Scientist: The target is thymidine kinase from Bathycoccus sp. RCC716 virus 2.

Target sequence: MSLKIIMGNMFSGKTTELVRRLKRYKIIGKNILVLNSTLDTRSPEEVLRTHDNMKFECIKTENLDNIDYTNVDVIAIDEAQFFPGLKSFVKNAIFNNKTVLLAGLDGDYKQEKIGEIIDCIPLADKVFKISAMCMECMDGTHGPFTKRIVDNDEINLIGGKDMYRAVCRKHL

Starting minibinder: SIEEFIRNFEAGEKEMLQEMERLWRESQTGINGEEALEKYENLKEELAEYQRLYKERLARLKAAQ

Folding the sequences together gives this model.
Amino acid sequence: MSLKIIMGNMFSGKTTELVRRLKRYKIIGKNILVLNSTLDTRSPEEVLRTHDNMKFECIKTENLDNIDYTNVDVIAIDEAQFFPGLKSFVKNAIFNNKTVLLAGLDGDYKQEKIGEIIDCIPLADKVFKISAMCMECMDGTHGPFTKRIVDNDEINLIGGKDMYRAVCRKHL
Amino acid sequence: SIEEFIRNFEAGEKEMLQEMERLWRESQTGINGEEALEKYENLKEELAEYQRLYKERLARLKAAQ
């Protein structure tokens, strides 16, 4: 049993890193459940089925209520910041000897807390904070901050490069 | 098959070792050497877990023959 958290800003490659780790567990014969938010319609879906004929049990859901993981070894939650009750769910899964991987945002575009992923850090065996490159420096400078480039104050505004950039502190 | 399982593990192991070698070189000479070293150490830990789980699975597969 373990909890590992992959966190960072938009465009940092969190989902790619999650998928990379899940492929290792799949090769070893672990039963994997992937939970993905219905709120994130812009992300690539779990393309593992289409690229390598591997299958993960995958649930697109609005919440973590009624998730049955009895026969699951590894639980992966992508966009974990969107799930209310995340910490409670993760505590119970770990108590039931599950391996848990979380991937999600470390903060909103105002550098404030978003969701419960941060609240899971005290439960984590390891936290990997990963960063995009600064999209305004364009020289390999790290850009760990998400900058919203449109005039909209919604916290959970879903969008891609038309609405957000990864930037260094200088360009924030 | 057991043979296919072994081949799949070995391919993943090779990929991880190649990336560790790249990260090690970057850590010694690259602009982001401290970051590369951290990634190297994390991947080394991941490889150790991968190898341990492989040995456990292989033992179960052999016992079931």
């Amino acid at each position: 049993m373990s909890l590992k958290i992959i966190m960072g800003n938009m465009f940092s490659g969190k989902t790619t890193e999650l998928v990379r780790r899940l492929k290792r567990y799949k090769i070893i014969g672990k039963n994997i459940l992937v939970l993905n938010s219905t709120l994130d319609t812009r992300s690539p879906e779990e393309v593992l089925r289409t690229h390598d004929n591997m299958k993960f049990e995958c649930i697109k859901t609005e919440n973590l209520d009624n998730i049955d993981y009895t026969n699951v070894d590894v639980i992966a939650i992508d966009e974990a910041q969107f799930f209310p009750g995340l910490k409670s769910f993760v505590k119970n899964a770990i108590f039931n000897n599950k391996t848990v991987l979380l991937a999600g945002l470390d903060g909103d575009y105002k550098q404030e807390k978003i969701g419960e992923i941060i609240d899971c850090i005290p439960l984590a065996d390891k936290v990997f904070k990963i960063s995009a490159m600064c999209m305004e420096c364009m020289d390999g400078t790290h850009g760990p901050f998400t900058k919203r480039i449109v005039d909209n104050d919604e916290i959970n505004l879903i969008g891609g490069k038309d609405m957000y950039r990864a930037v260094c502190r200088k360009h924030l | 098959s057991i043979e296919e399982f072994i081949r799949n593990f070995e391919a993943g192991e090779k990929e991880m070792l190649q990336e560790m070698e790249r990260l090690w070189r970057e850590s010694q000479t690259g602009i982001n050497g401290e970051e590369a070293l951290e990634k190297y150490e994390n991947l080394k830990e991941e490889l150790a877990e991968y190898q341990r789980l492989y040995k456990e699975r292989l033992a179960r597969l052999k016992a079931a023959q």

Colleague: The structures and binding effects here are all computed, and would need experiments to confirm them.

Scientist: Does M16Q with E46S improve the binder's fit to the target?

Colleague: No, predicted binding worsens greatly. In the starting design, M16 on the first helix rests against target R24, and E46 on the second forms salt bridges with target R20 and R21. The variant has no reliable pose. Losing a negative charge beside those arginines could be costly, but the two replacements share the result.

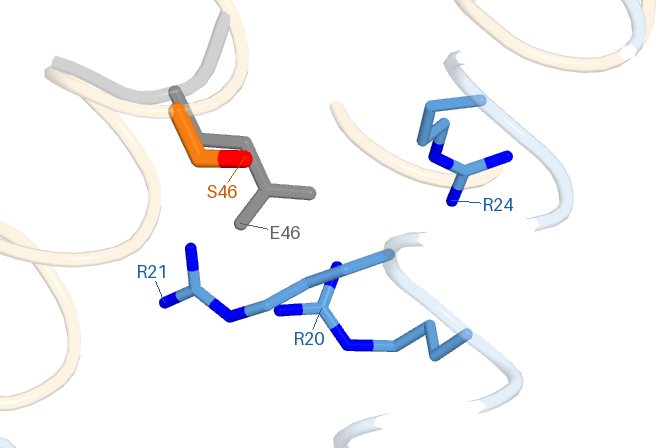
E46S overlaid on the earlier pose near target R20, R21 and R24, with the old side chain gray, the new one orange and target residues blue. Throughout, dashed lines are the polar contacts of just the one model drawn; some don't hold up in repeat predictions, and the text doesn't count them.

Scientist: If we swap in E49H, does the binder hold on any differently?

Colleague: Yes, it is predicted to lose much of its hold. E49, on the binder's second helix, pairs with target K4 and both hydrogen-bonds to and lies against target Y25. With histidine, no dependable arrangement emerges, perhaps because a mostly neutral ring cannot replace that salt bridge.

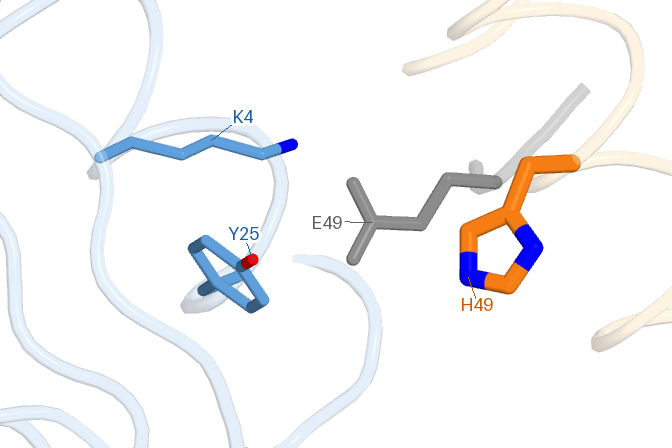
E49H with target K4 and Y25.

Scientist: Is L53K likely to be harmful to binding?

Colleague: Yes, it is predicted to be very harmful. One turn farther along, the binder's L53 nestles against target Y25 and I28. Lysine leaves the binder's placement uncertain, plausibly because it brings a charge to a greasy patch.

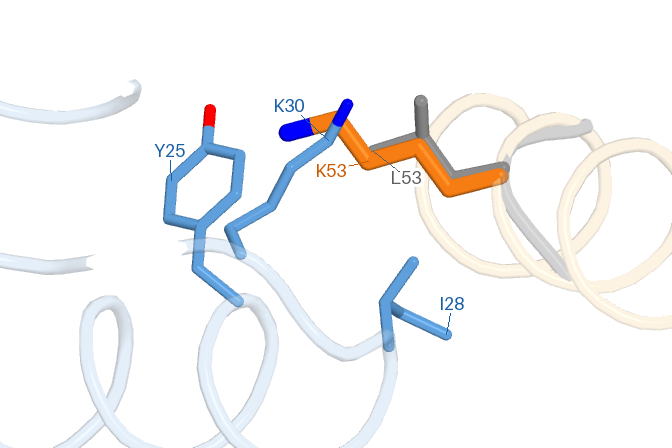
L53K overlaid on the earlier pose, with target Y25, I28 and K30.

Scientist: Judge N8I with L53M: does binding drop?

Colleague: Yes, computed binding drops steeply. On the first helix, isoleucine settles against target I27, which asparagine only grazes, while methionine keeps leucine's partners, target Y25 and I28. These contacts don't explain the drop, and neither replacement can be blamed alone.

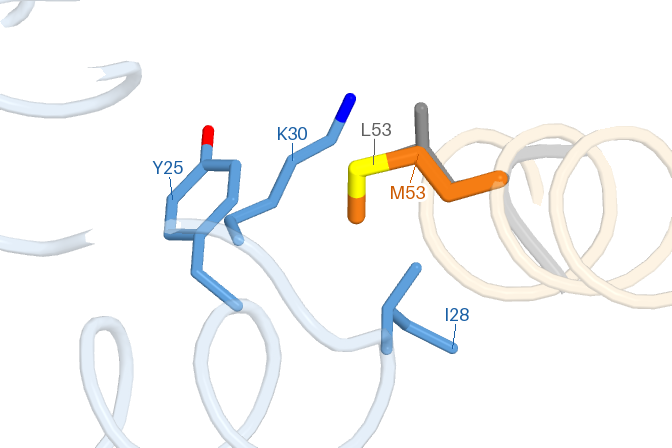
L53M with target Y25, I28 and K30.

Scientist: Is E46H harmful or helpful?

Colleague: Very harmful, the predictions say. Here the binder glutamate that bridges target R20 and R21 changes alone, and no convincing pose remains. That suggests the arginine pair needs a negative partner, which neither histidine nor the earlier serine supplies.

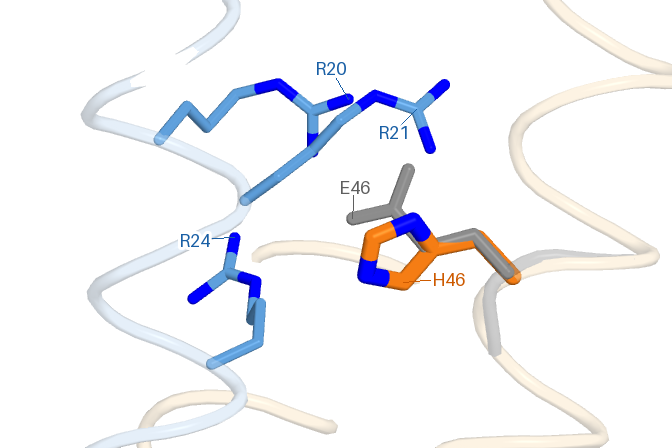
E46H overlaid on the earlier pose, with target R20, R21 and R24.

Scientist: Does Y50R with Y54K improve complementarity?

Colleague: No, modelled binding worsens sharply. On the binder's second helix, Y50 lies across target R24, I27 and I28, and Y54 brushes that same I28. The variant finds no clear placement. Two positive side chains probably suit this partly hydrophobic, already positive surface poorly.

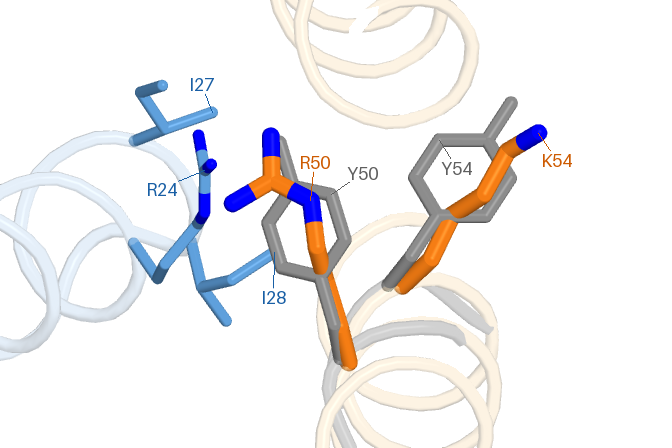
Y50R and Y54K overlaid on the earlier pose, with target R24, I27 and I28.

Scientist: With Y54L alone, does the binder hold on any differently?

Colleague: Yes, its predicted hold is far weaker. Tyrosine's glancing touch on target I28 gives way to a leucine with no consistent partner, while binder F5 gains contact with target I27. Such small shifts don't account for so large a loss.

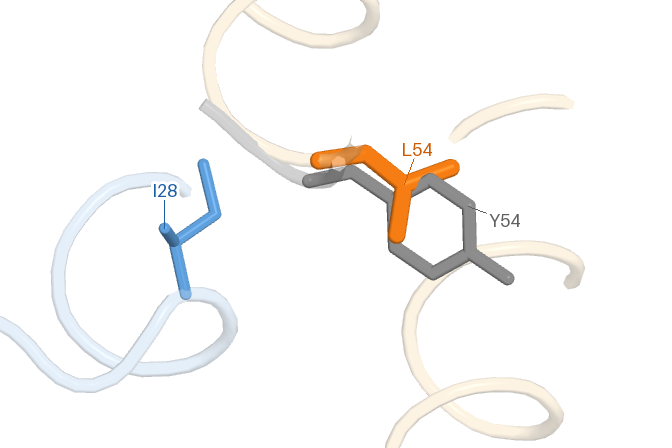
Y54L with target I28.

Scientist: Is N42H likely to hurt binding?

Colleague: Yes, it is expected to hurt badly. Both side chains lean on target F128 from the second helix, but other contacts shift. Binder E46 trades target R20 for K4, binder E15 loses its salt bridge to target R24, and binder Y50 leaves target I27. Binder N32 gains a hydrogen bond to the backbone of target G140. The larger ring may nudge the binder into a poorer seat.

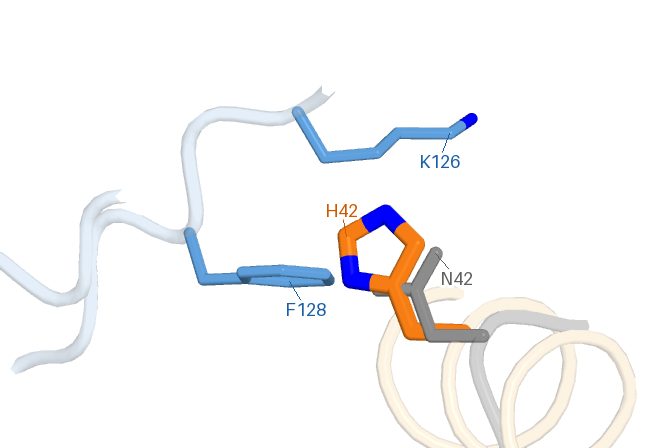
N42H with target K126 and F128.

Scientist: Judge M16R: does binding drop?

Colleague: Yes, predicted binding drops heavily. The binder's methionine lies against target R24, and with arginine there is no trustworthy pose. Repulsion between the two positive side chains is a likely reason.

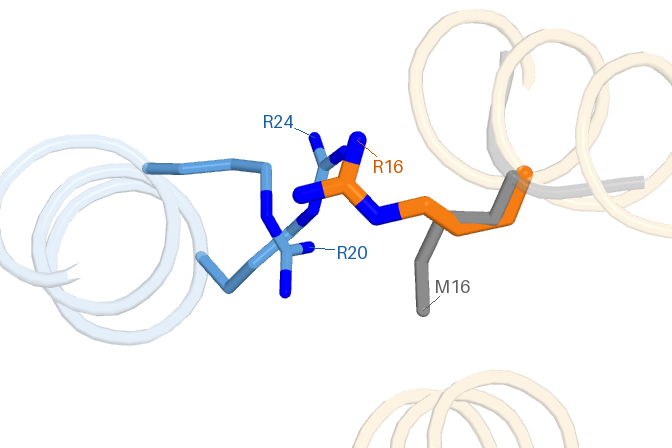
M16R overlaid on the earlier pose, with target R20 and R24.

Scientist: Is F9M harmful or helpful?

Colleague: Very harmful, by the computed estimate. F9, on the binder's first helix, only skims target I27 and I28, yet methionine leaves the complex ill defined. Those light contacts don't explain it, though the ring might help hold the binder's helices together.

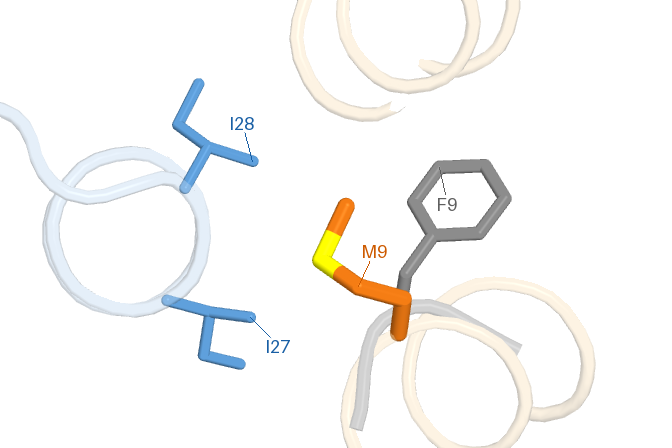
F9M with target I27 and I28.

Scientist: Does E35L with E45A improve the fit at the interface?

Colleague: No, predicted binding is far worse. On the binder's second helix, E35 hydrogen-bonds to target H142, and E45 forms a salt bridge with target K126. Neither new side chain can make such bonds, and no reliable pose appears. Which loss matters more is unresolved.

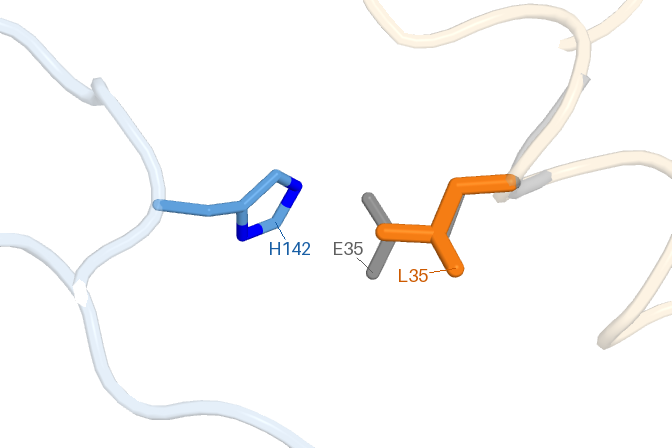
E35L overlaid on the earlier pose, with target H142.

Scientist: If we swap in R57I, does the hold change?

Colleague: Yes, the modelled hold weakens greatly. R57, late in the binder's second helix, just reaches target I28 and G29. Isoleucine leaves the docking uncertain, which those faint contacts don't explain. Its branching near the backbone may suit this helical site poorly.

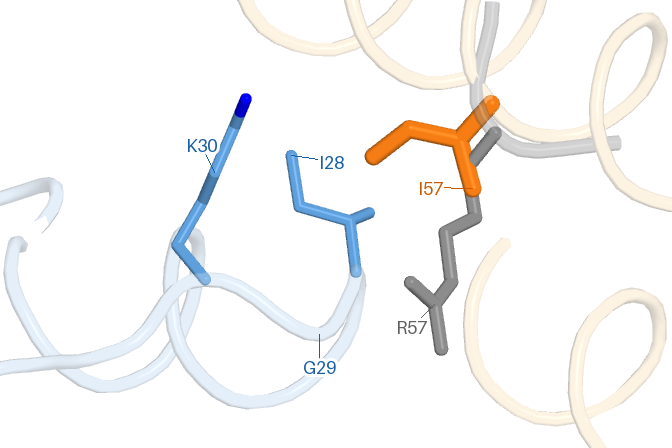
R57I with target I28, G29 and K30.

Scientist: Is E15D with Y50V likely to be harmful?

Colleague: Yes, severely so in the predictions, with no settled pose. Aspartate keeps the charge of binder E15 but has less reach toward target R24. Valine offers much less surface than tyrosine to target R24, I27 and I28. Either shortening could be responsible.

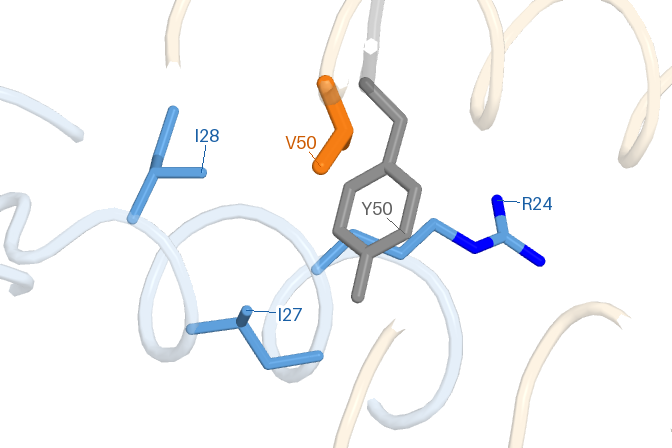
Y50V with target R24, I27 and I28.

Scientist: Judge M16V: does binding drop?

Colleague: Yes, predicted binding drops, though less than with arginine, so the starting design remains the running best. Valine hardly reaches target R24, and the contacts elsewhere shift as they do with N42H, including the lost salt bridges to target R20 and R24. This position seems to favor a long, nonpolar side chain.

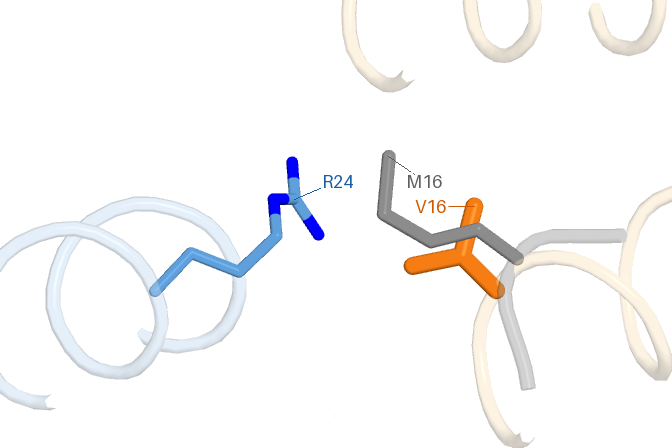
M16V with target R24.

Scientist: Is N8A with R57Q harmful or helpful?

Colleague: Helpful, the predictions say, and this design becomes the running best. Alanine, like asparagine, only grazes target I27, while glutamine sits against target I28 more fully than arginine does. Alanine's preference for helices or the removal of a positive charge near target K30 might also help, but neither replacement can take sole credit.

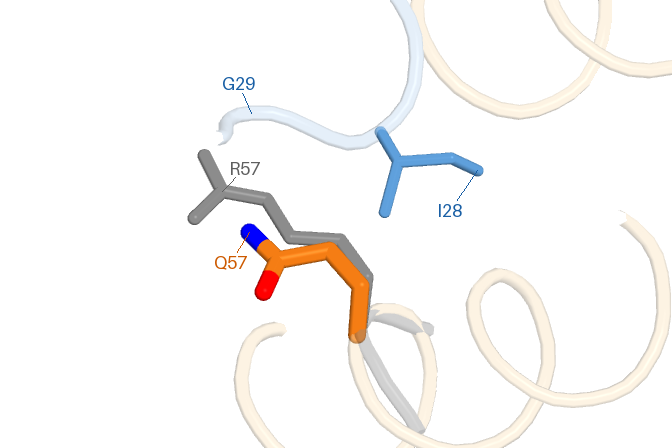
R57Q with target I28 and G29.

Scientist: On top of those two, does Y50F improve complementarity?

Colleague: Yes, predicted binding improves, and Y50F joins the running best. Phenylalanine covers the same target residues, R24, I27 and I28, so the contacts alone don't explain the gain. Keeping the ring while dropping its hydroxyl may avoid burying a polar group against the isoleucines.

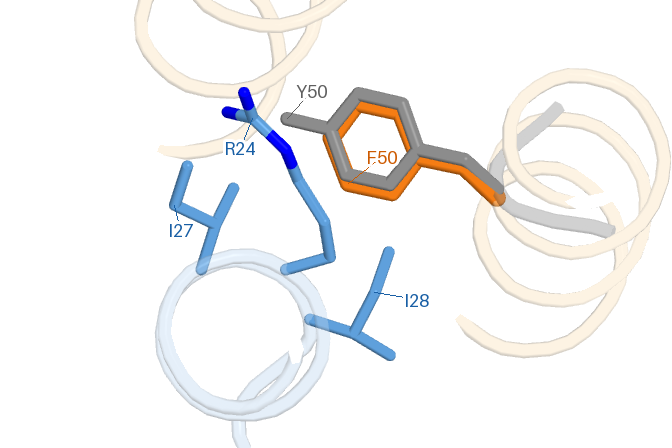
Y50F with target R24, I27 and I28.

Scientist: If we add L43W, does the binder hold on any differently?

Colleague: Not really; predicted binding is about the same, so the running best keeps leucine. Tryptophan reaches from the second helix to lie against target R20, which leucine only brushes, and binder E35 now rests against target H142. The added contact brings no evident benefit.

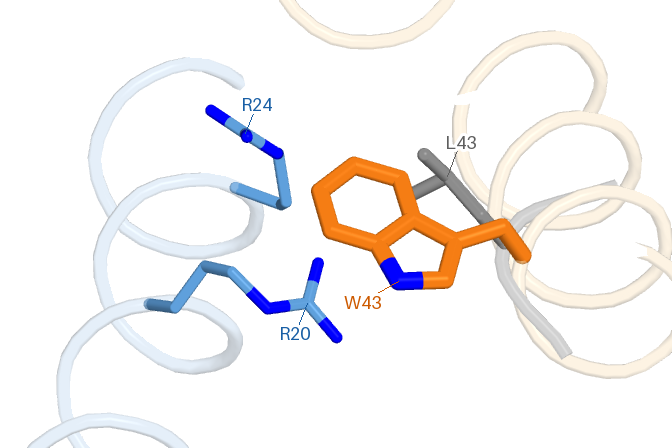
L43W with target R20 and R24.

Scientist: Which design is best overall?

Colleague: The one carrying N8A, Y50F and R57Q. It is predicted to bind far better than the start, with a confidently modelled interface.

Final sequence: SIEEFIRAFEAGEKEMLQEMERLWRESQTGINGEEALEKYENLKEELAEFQRLYKEQLARLKAAQ

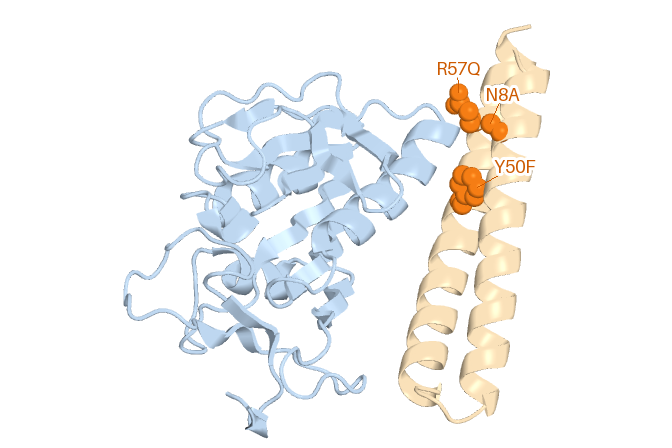
The final complex, with the target pale blue, the binder pale orange and the side chains changed by N8A, Y50F and R57Q as orange spheres.

Scientist: What does this target want from a binder?

Colleague: The predictions favor acidic side chains facing its positive ones. In the final model, binder E15 pairs with target K23 and R24, binder E45 with target K126, binder E46 with target R20 and R21, and binder E49 with target K4. The evidence is clearest for binder E46 and E49, each replaced alone.

They also favor hydrophobic cover for target R24, Y25, I27 and I28, supplied by binder F5, M16, F50 and L53. That means a long nonpolar chain at 16, an aromatic ring without a hydroxyl at 50, and leucine at 53. Binder N42 against target F128 and binder E35 bonded to target H142 extend the interface, and the binder's A8 and Q57 are favored as a pair.

The predictions argue against removing those acids, putting positive charge against the hydrophobic patch, shortening binder M16, or placing histidine at 42 or isoleucine at 57. They also favor keeping binder F9 and Y54, since a residue that hardly meets the target can still be costly to replace.